Editing a nanobody against a putative quinol monooxygenase from Robiginitalea

The target is a putative quinol monooxygenase from Robiginitalea, and the binder is a nanobody; residues are numbered sequentially along each chain.

Target sequence: MKQLDATARFRIKPGQMEPFKKIAAQMIAAVQEKELGAGCLRYDWFYNEELSECLVREIYRDSAAVLQHMENVGPMLGQLLTISELSLQACGTPSEELKKASEGMAITYYHFEAGA

Starting nanobody, the first reference: DVQLVESGGGLVQPGGSLRLSCAASGRGLRIFSSGWFRQAPGKEREFVVAINWLGQIKDAVSLEGRFTISRDNAKNTVYLQINSLRPEDTAVYYCASSTRLLIDRLDPEGSYDYWGQGTLVTVSS

Folding the sequences together gives this model.
């Protein structure tokens, strides 16, 4: 399956929710400008303030779109990682290029088996 | 193919400053990490500084922070600011780039896929 469906979970440090949301808004704007209508099919940010957590639901047309996204948002993600911790799960089959580029990252891949 | 072209080298006085540029071009261009290396006459090429896709910077401790990397992703250009220049900084400076998101500092040359031709910096003595 070429399409990649990812969920990013951020655990936000105490007192950092508003700075986090400010950076998140910059990332959303960058995706809207460069990826909307091209490789990115979904980019939604969901918050649980009680748990100080954020889930980002992302869908990309293919691995090249994922790589484009990483290039587009990398520095802003770096800023988020100074005030939060990230875990990432992805459903689909990454290309060889994406696997090479993402070596050493904590990404859990799940391959497609069946669906409705 | 990706091509890297360094510019900005030349002759400078001790204590001076210089800014090198590395412009990347090519079809299918996708660079996540970039670095600078240098090679003095008769010596092996050595690591200077690198920046990864998150904007994290790692530099050679022996250079005492006198070398600063920056990046302009819109122009596909990486810069090296060299301050407080010394005669021992005389070298050919090479730009390198990688399709990997993470660079291994212990084997930095092995992490890079593309290399420029180099630009000469000469610090008068």
């Amino acid at each position: 399956m070429k399409q990649l469906d990812a969920t990013a979970r951020f655990r936000i440090k105490p007192g950092q929710m508003e700075p986090f949301k400010k950076i998140a808004a910059q990332m959303i704007a960058a995706v809207q400008e460069k990826e909307l209508g091209a490789g990115c099919l979904r980019y939604d940010w969901f918050y649980n303030e009680e748990l100080s957590e954020c889930l980002v639901r992302e869908i990309y047309r293919d691995s090249a779109a994922v790589l484009q996204h990483m290039e587009n948002v990398g520095p802003m993600l770096g800023q988020l990682l100074t005030i939060s911790e990230l875990s990432l799960q992805a459903c689909g089959t990454p290309s060889e290029e994406l696997k090479k580029a993402s070596e050493g990252m904590a990404i859990t891949y799940y391959h497609f088996e069946a669906g409705a | 193919d990706v091509q890297l072209v360094e510019s900005g080298g030349g002759l400078v006085q001790p204590g001076g400053s210089l800014r090198l540029s590395c412009a990347a071009s090519g079809r299918g261009l996708r660079i996540f990490s970039s670095g600078w290396f240098r090679q003095a006459p008769g010596k092996e090429r050595e690591f200077v500084v690198a920046i990864n896709w998150l904007g994290q910077i790692k530099d050679a401790v022996s250079l005492e922070g006198r070398f600063t990397i920056s990046r302009d992703n819109a122009k596909n250009t990486v810069y090296l600011q060299i301050n407080s220049l010394r005669p021992e900084d005389t070298a050919v400076y090479y730009c390198a780039s990688s399709t990997r998101l993470l660079i291994d500092r212990l084997d930095p040359e092995g992490s890079y896929d593309y290399w420029g031709q180099g630009t000469l910096v000469t610090v008068s003595s």

Every structure and every binding outcome described here was computed from models of the target and binder together; none was measured in a laboratory.

The first variant carried three substitutions: F32H in CDR1, and T99L and L102Y in CDR3. It was far inferior to the reference by the score, so the starting design stayed in place. In the reference, the binder's Phe32 packed against the target's Leu67, Met70 and Glu71, Leu102 lay against Gly104 and Met105, and Thr99 only grazed Lys100 and Ala101. The model could not place the variant reliably, so its new contacts are unknown. One plausible factor is that histidine is more polar than phenylalanine and suits a greasy contact less well, but the three substitutions cannot be separated.

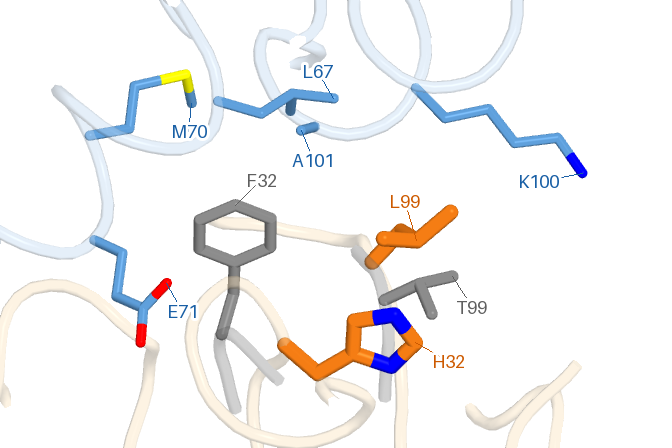
Close-up of F32H and T99L, with the old side chains in gray, the new ones in orange, and the target's Leu67, Met70, Glu71, Lys100 and Ala101 in blue. Throughout, dashed lines are the polar contacts of just the one model drawn; the text counts only contacts that most of the models share.

Another variant combined R30K and F32L in CDR1 with L54I in CDR2. It too was predicted to bind far worse, and the reference did not change. The binder's Arg30 had packed on the target's Leu67 and formed salt bridges with Glu71 and Glu97, while Leu54 had nestled among Gly74, Leu77, Gly78 and Leu81. No dependable pose came back for the variant. All three replacements kept the general character of the original residue, charged or greasy, so the result may reflect a need for particular sizes and shapes. Which substitution mattered most is not known.

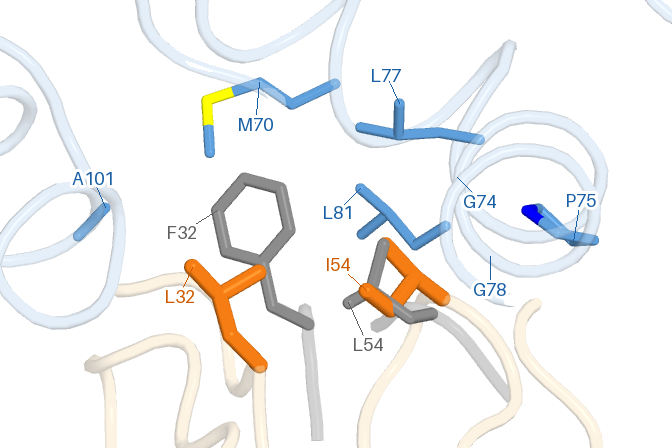
Close-up of L54I and F32L, with the target's Met70, Gly74, Pro75, Leu77, Gly78, Leu81 and Ala101.

R30D and F32S were then tried together, both in CDR1. By the score this variant was far inferior, and the starting design remained the reference. R30D swapped a positive charge for a negative one opposite the target's Glu71 and Glu97, where repulsion would be expected in place of attraction. F32S exchanged a large aromatic side chain for a small polar one. The variant's placement was too uncertain to read contacts from, and the pair cannot be split into separate effects.

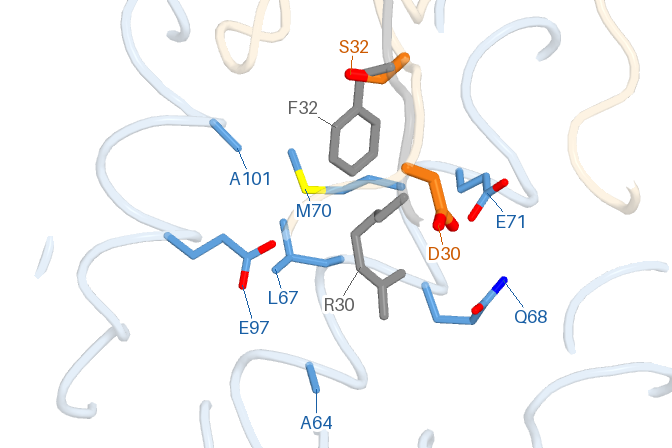
Close-up of R30D and F32S, with the target's Ala64, Leu67, Gln68, Met70, Glu71, Glu97 and Ala101.

The single substitution D113Y came next, near the end of CDR3. The variant was predicted to bind worse than the reference and was not carried forward. Asp113 had formed a salt bridge with the target's Lys100; Tyr113 made no lasting contact with the target. Elsewhere, the binder's Arg30 lost its salt bridge with Glu97. Tyrosine is uncharged and much bulkier than aspartate, and that bulk may have been hard to accommodate, though the contacts do not show this directly.

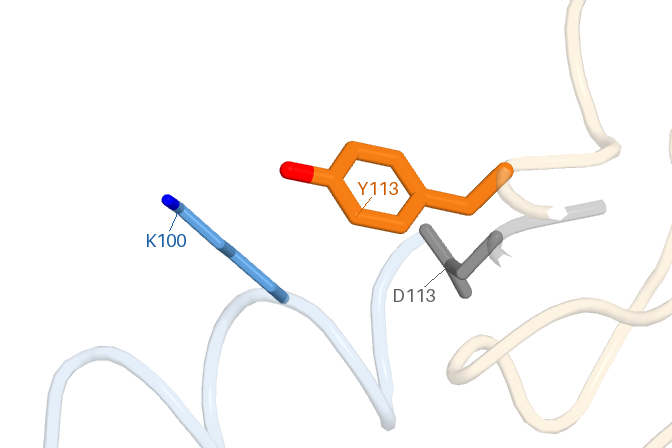
Close-up of D113Y, with the target's Lys100.

F32Y was tested alone, which gives a cleaner view of this CDR1 position. The variant was inferior by the score, and the reference held. Phe32 had touched Leu67, Met70 and Glu71 on the target, whereas Tyr32 kept only Leu67. The binder's Arg100 gained packing against the target's Lys100, but this did not make up the difference. Tyrosine keeps the aromatic ring and adds a polar hydroxyl, which may be less at home beside Leu67 and Met70.

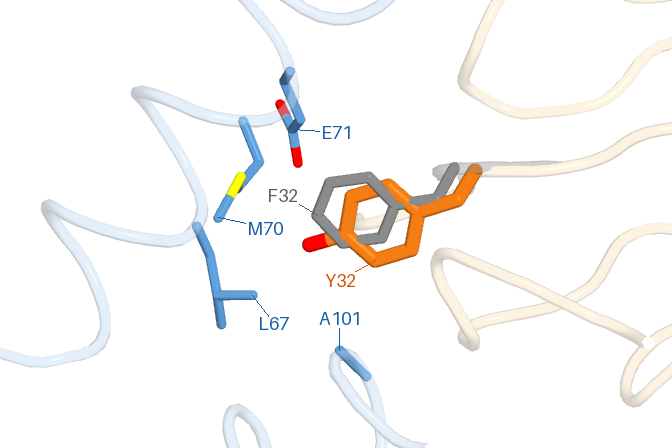
Close-up of F32Y, with the target's Leu67, Met70, Glu71 and Ala101.

The following variant joined R30K and F32M in CDR1 to T99L in CDR3. It was predicted to bind far worse, leaving the starting design as the reference. Its pose could not be trusted, so there are no new contacts to compare with the old ones at Arg30, Phe32 and Thr99. Lysine keeps the positive charge and methionine stays greasy, but methionine has no aromatic ring, and that loss may have contributed. The grouping leaves the share of each substitution open.

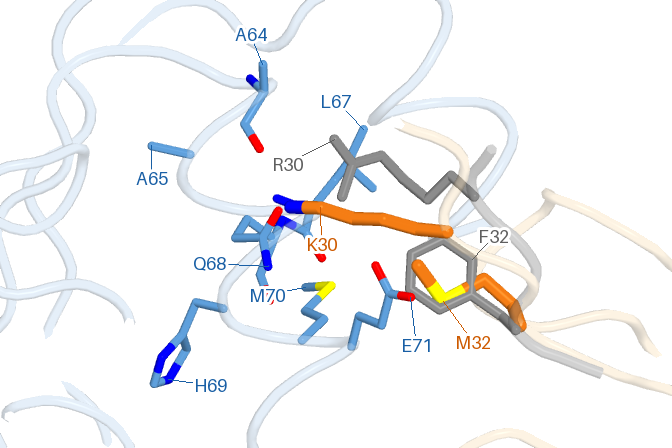
Close-up of R30K and F32M, with the variant laid onto the earlier design's pose and the target's Ala64, Ala65, Leu67, Gln68, His69, Met70 and Glu71.

R30L in CDR1 was paired with L101E in CDR3. This variant was far inferior by the score, and the reference stayed as it was. Arg30 had met two acidic target residues, Glu71 and Glu97. Leu101 had packed on the target's Met70, Ala101, Ser102 and Met105, with a hydrogen bond running between its backbone and that of Ala101. R30L removed a useful charge and L101E put a charge into a largely greasy contact, so either could plausibly have hurt. The model offered no reliable pose to tell them apart.

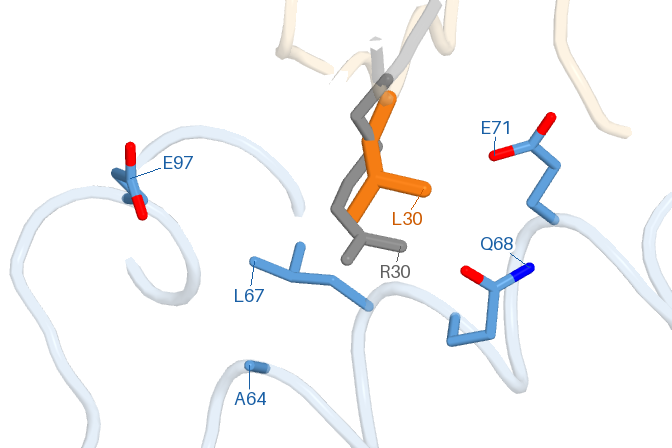
Close-up of R30L, with the target's Ala64, Leu67, Gln68, Glu71 and Glu97.

F32G in CDR1 and L54M in CDR2 made up another variant. It was predicted to bind worse, and the starting design was kept. Glycine has no side chain with which to replace Phe32's packing on Leu67, Met70 and Glu71, which is a likely part of the problem. Methionine remains greasy but is longer and more flexible than the leucine it replaced. Neither new residue could be placed with confidence, so the contribution of L54M is unclear.

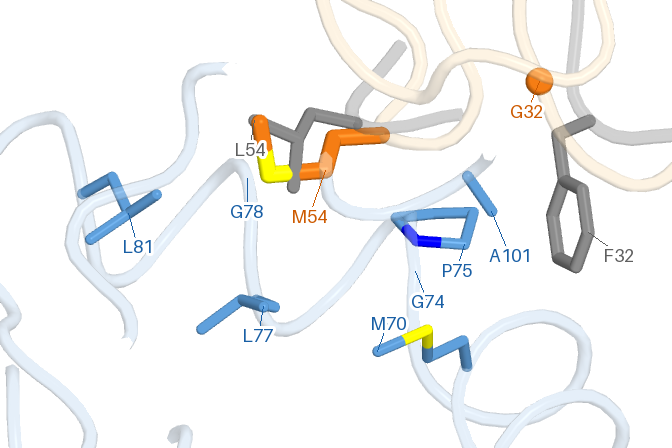
Close-up of L54M and F32G, with the target's Met70, Gly74, Pro75, Leu77, Gly78, Leu81 and Ala101.

L29S in CDR1 was combined with D113Q in CDR3. The variant was superior by the score and became the new reference. Leu29 had made no lasting contact with the target, and Ser29 only brushed Glu97. Gln113 gave up the salt bridge that Asp113 had made with Lys100. The binder's Arg30 gained a hydrogen bond to Gln68 but lost its salt bridge with Glu97, and Leu54 no longer packed on Leu81. That is a mixed exchange, and the contacts do not really explain the gain. Nor can it be assigned to either substitution.

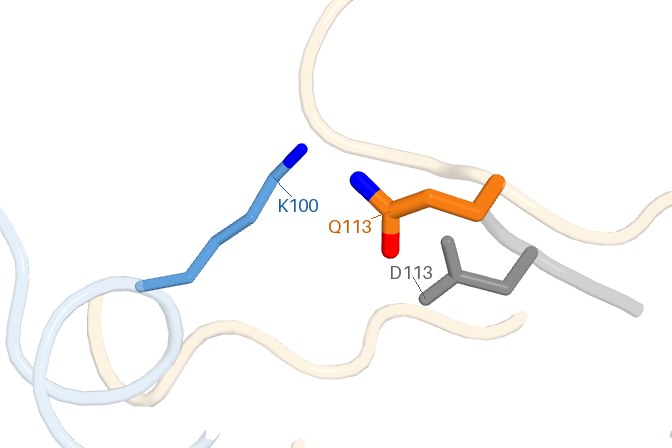
Close-up of D113Q, with the target's Lys100.

Against this new reference, S29K and F32H in CDR1 were tried with L102S in CDR3. The variant was predicted to bind worse and was set aside. Lys29 touched Glu97 as lightly as Ser29 had. Ser102 kept its packing on Gly104 and Met105 and added a hydrogen bond to the backbone of Gly104, while Leu54 regained Leu81. His32, however, made only faint contact with Leu67 and Ala101 in place of Phe32's fuller packing. That loss is the most visible weakness, and histidine's greater polarity may lie behind it, though the other substitutions could also have played a part.

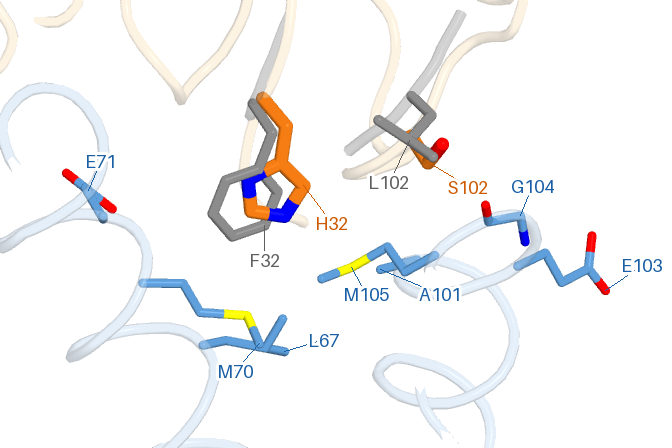
Close-up of L102S and F32H, with the target's Leu67, Met70, Glu71, Ala101, Glu103, Gly104 and Met105.

L54M in CDR2 was then grouped with L101I and L102H in CDR3. By the score the variant was inferior, so the reference did not move. Met54 kept Gly74 and Gly78 but lost Leu77. Ile101 held on to Met70, Ala101, Met105 and the backbone hydrogen bond, losing only Ser102. His102 still packed on Gly104 but no longer on Met105. Each position gave up a little contact, and the altered side-chain shapes may have fitted less closely; no single substitution can be blamed.

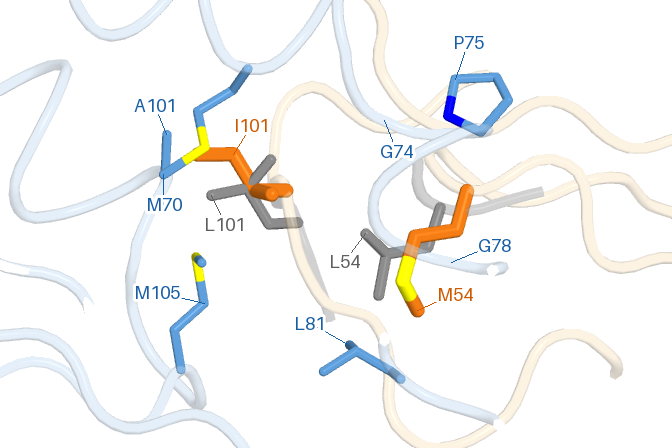
Close-up of L101I and L54M, with the target's Met70, Gly74, Pro75, Gly78, Leu81, Ala101 and Met105.

P108I was a lone substitution in CDR3. The variant was predicted to bind better and took over as the reference. Neither Pro108 nor Ile108 made a lasting contact with the target. The one recorded gain lay elsewhere, where the binder's framework residue Asn73 came to pack on Glu71. Since this was the only substitution, the predicted improvement belongs to it, but its effect must be indirect and the contacts do not show how it arose.

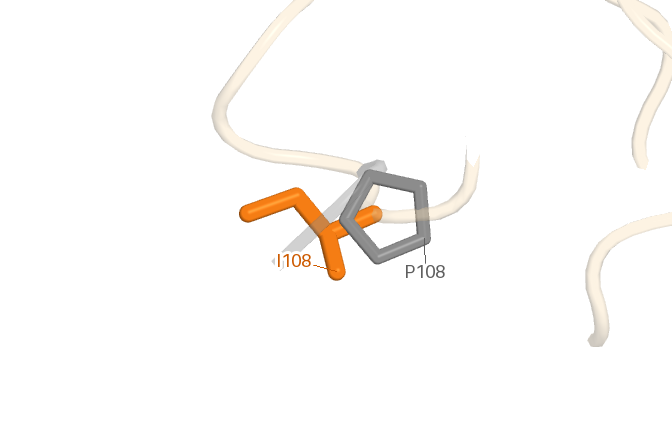
Close-up of P108I, with the old binder laid onto the new pose and no target residue close enough to be drawn.

The next variant brought together S29P in CDR1, K58E in CDR2 and R100K in CDR3. It was superior by the score and became the reference. Pro29 packed on Glu97, which Ser29 had only grazed. Lys100 of the binder formed a salt bridge with the target's Glu103, whereas Arg100 in the preceding reference had just skimmed Lys100 and Ala101. Position 58 made no lasting contact before or after. The binder's Trp53 also gained a hydrogen bond to the backbone of Met70. The new pairing of opposite charges at Glu103 may have helped, but the three substitutions were not tested apart.

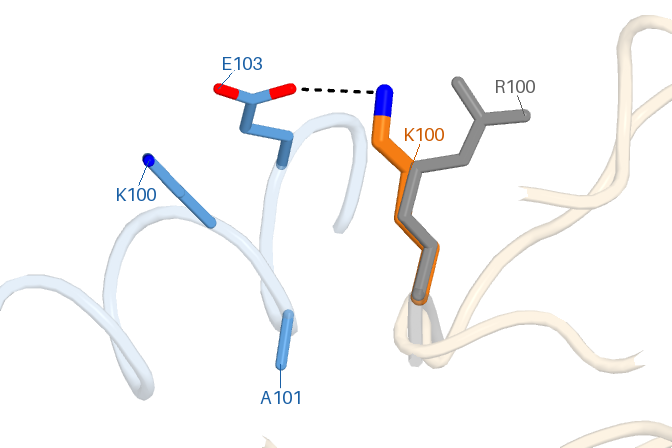
Close-up of R100K, with the target's Lys100, Ala101 and Glu103.

W53D and L54A in CDR2 were introduced along with L101Q in CDR3. The variant was predicted to bind far worse, and the reference stood. Trp53 had packed on Met70, Gly74, Leu77 and Met105 besides its hydrogen bond to Met70's backbone, and Leu54 and Leu101 had supplied further greasy contact. The replacements were smaller, more polar or both, so a large loss of nonpolar packing is the likely reason. No reliable pose was available to confirm it or to rank the three.

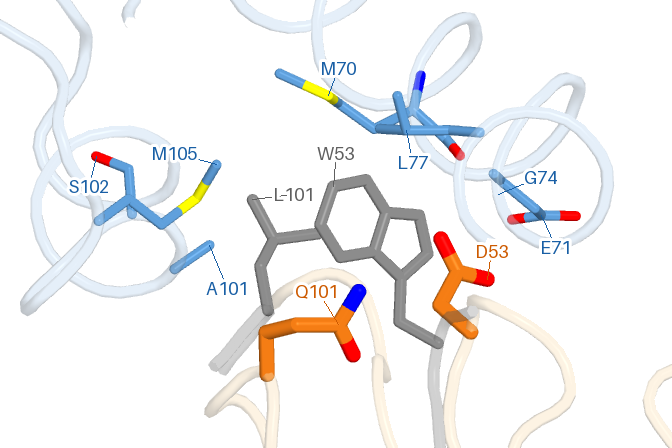
Close-up of W53D and L101Q, with the variant laid onto the earlier design's pose and the target's Met70, Glu71, Gly74, Leu77, Ala101, Ser102 and Met105.

R30Y was tested by itself in CDR1. The variant was inferior by the score and was not adopted. In the reference, Arg30 packed on Leu67, Gln68 and Glu71, formed a hydrogen bond to Gln68 and a salt bridge with Glu71, and made a backbone hydrogen bond to Glu97. Tyr30 kept all of the packing but none of the hydrogen bonds or the salt bridge. Tyrosine carries no positive charge to pair with Glu71, which probably accounts for part of the loss.

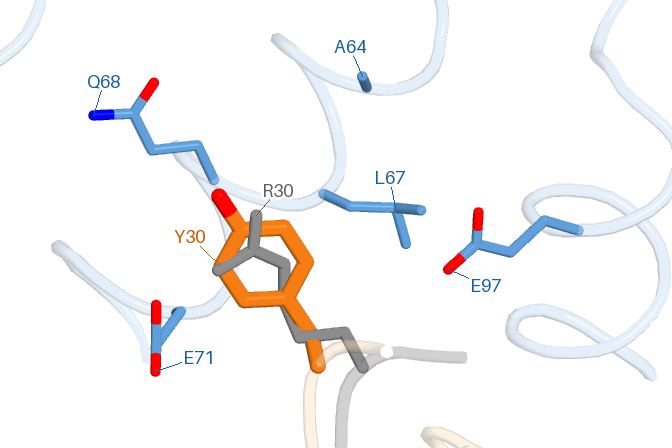
Close-up of R30Y, with the target's Ala64, Leu67, Gln68, Glu71 and Glu97.

The last variant placed L101R beside L102V, both in CDR3. It was predicted to bind far worse, so the reference was retained. Leu101 had packed on Met70, Ala101, Ser102 and Met105, and Leu102 on Gly104 and Met105. Arginine is larger and charged, a doubtful match for that mostly nonpolar contact, while valine is greasy but smaller than leucine. The variant could not be positioned with confidence, and the two effects remain entangled.

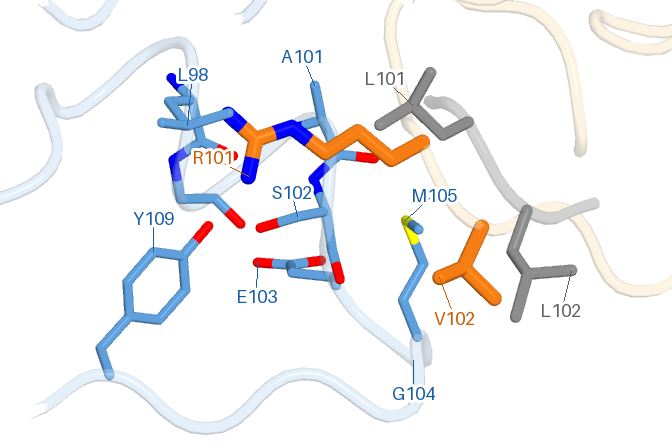
Close-up of L101R and L102V, with the variant laid onto the earlier design's pose and the target's Leu98, Lys99, Ala101, Ser102, Glu103, Gly104, Met105 and Tyr109.

The best design overall was therefore the variant with S29P, K58E and R100K, built on the earlier L29S, D113Q and P108I. It was predicted to bind far better than the starting nanobody, and its modelled interface was confident.

Final nanobody: DVQLVESGGGLVQPGGSLRLSCAASGRGPRIFSSGWFRQAPGKEREFVVAINWLGQIEDAVSLEGRFTISRDNAKNTVYLQINSLRPEDTAVYYCASSTKLLIDRLDIEGSYQYWGQGTLVTVSS

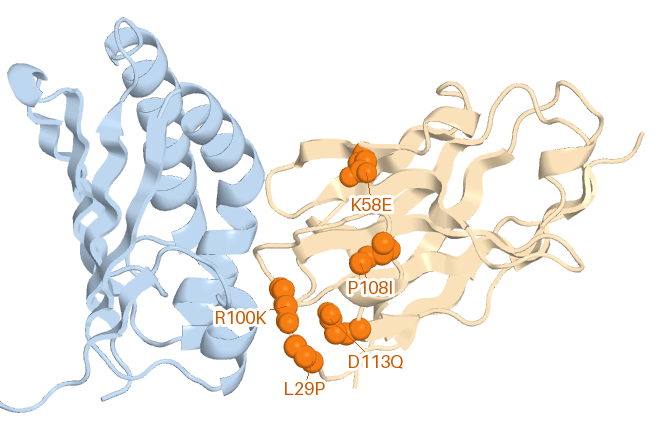
The whole final complex, with the target in pale blue, the binder in pale orange, and the side chains that differ from the start as orange spheres.

The predictions favor a binder that presents a greasy core with charged residues around it. Phenylalanine at position 32 suits Leu67, Met70 and Glu71: even tyrosine, tested alone, was predicted to be worse, and every other replacement failed in company. Leucine is favored at 54, 101 and 102, where no substitution appeared in an improved variant, although none was tested alone. Tryptophan at 53 offers broad packing plus a hydrogen bond to Met70's backbone, but its only replacement, aspartate, came in a group of three.

Around that core, the target's acidic residues call for positive charge. Arginine at 30 pairs with Glu71 and also reaches Gln68; tyrosine alone was predicted to be worse there, and lysine, leucine and aspartate appeared only in unsuccessful combinations. At position 100, lysine pairs with Glu103 in the final model, as arginine did in the starting one. Proline at 29 packs on Glu97, though its own value was never isolated.

Not every visible contact proved essential. The salt bridge from Asp113 to Lys100 was absent from the improved designs, which carried glutamine there, while tyrosine was predicted to be worse. Isoleucine at 108 helped in the predictions without touching the target. What to avoid, on this evidence, is polar or charged side chains in the greasy core, negative charge facing Glu71 and Glu97, and the assumption that a similar residue will fill the same space equally well.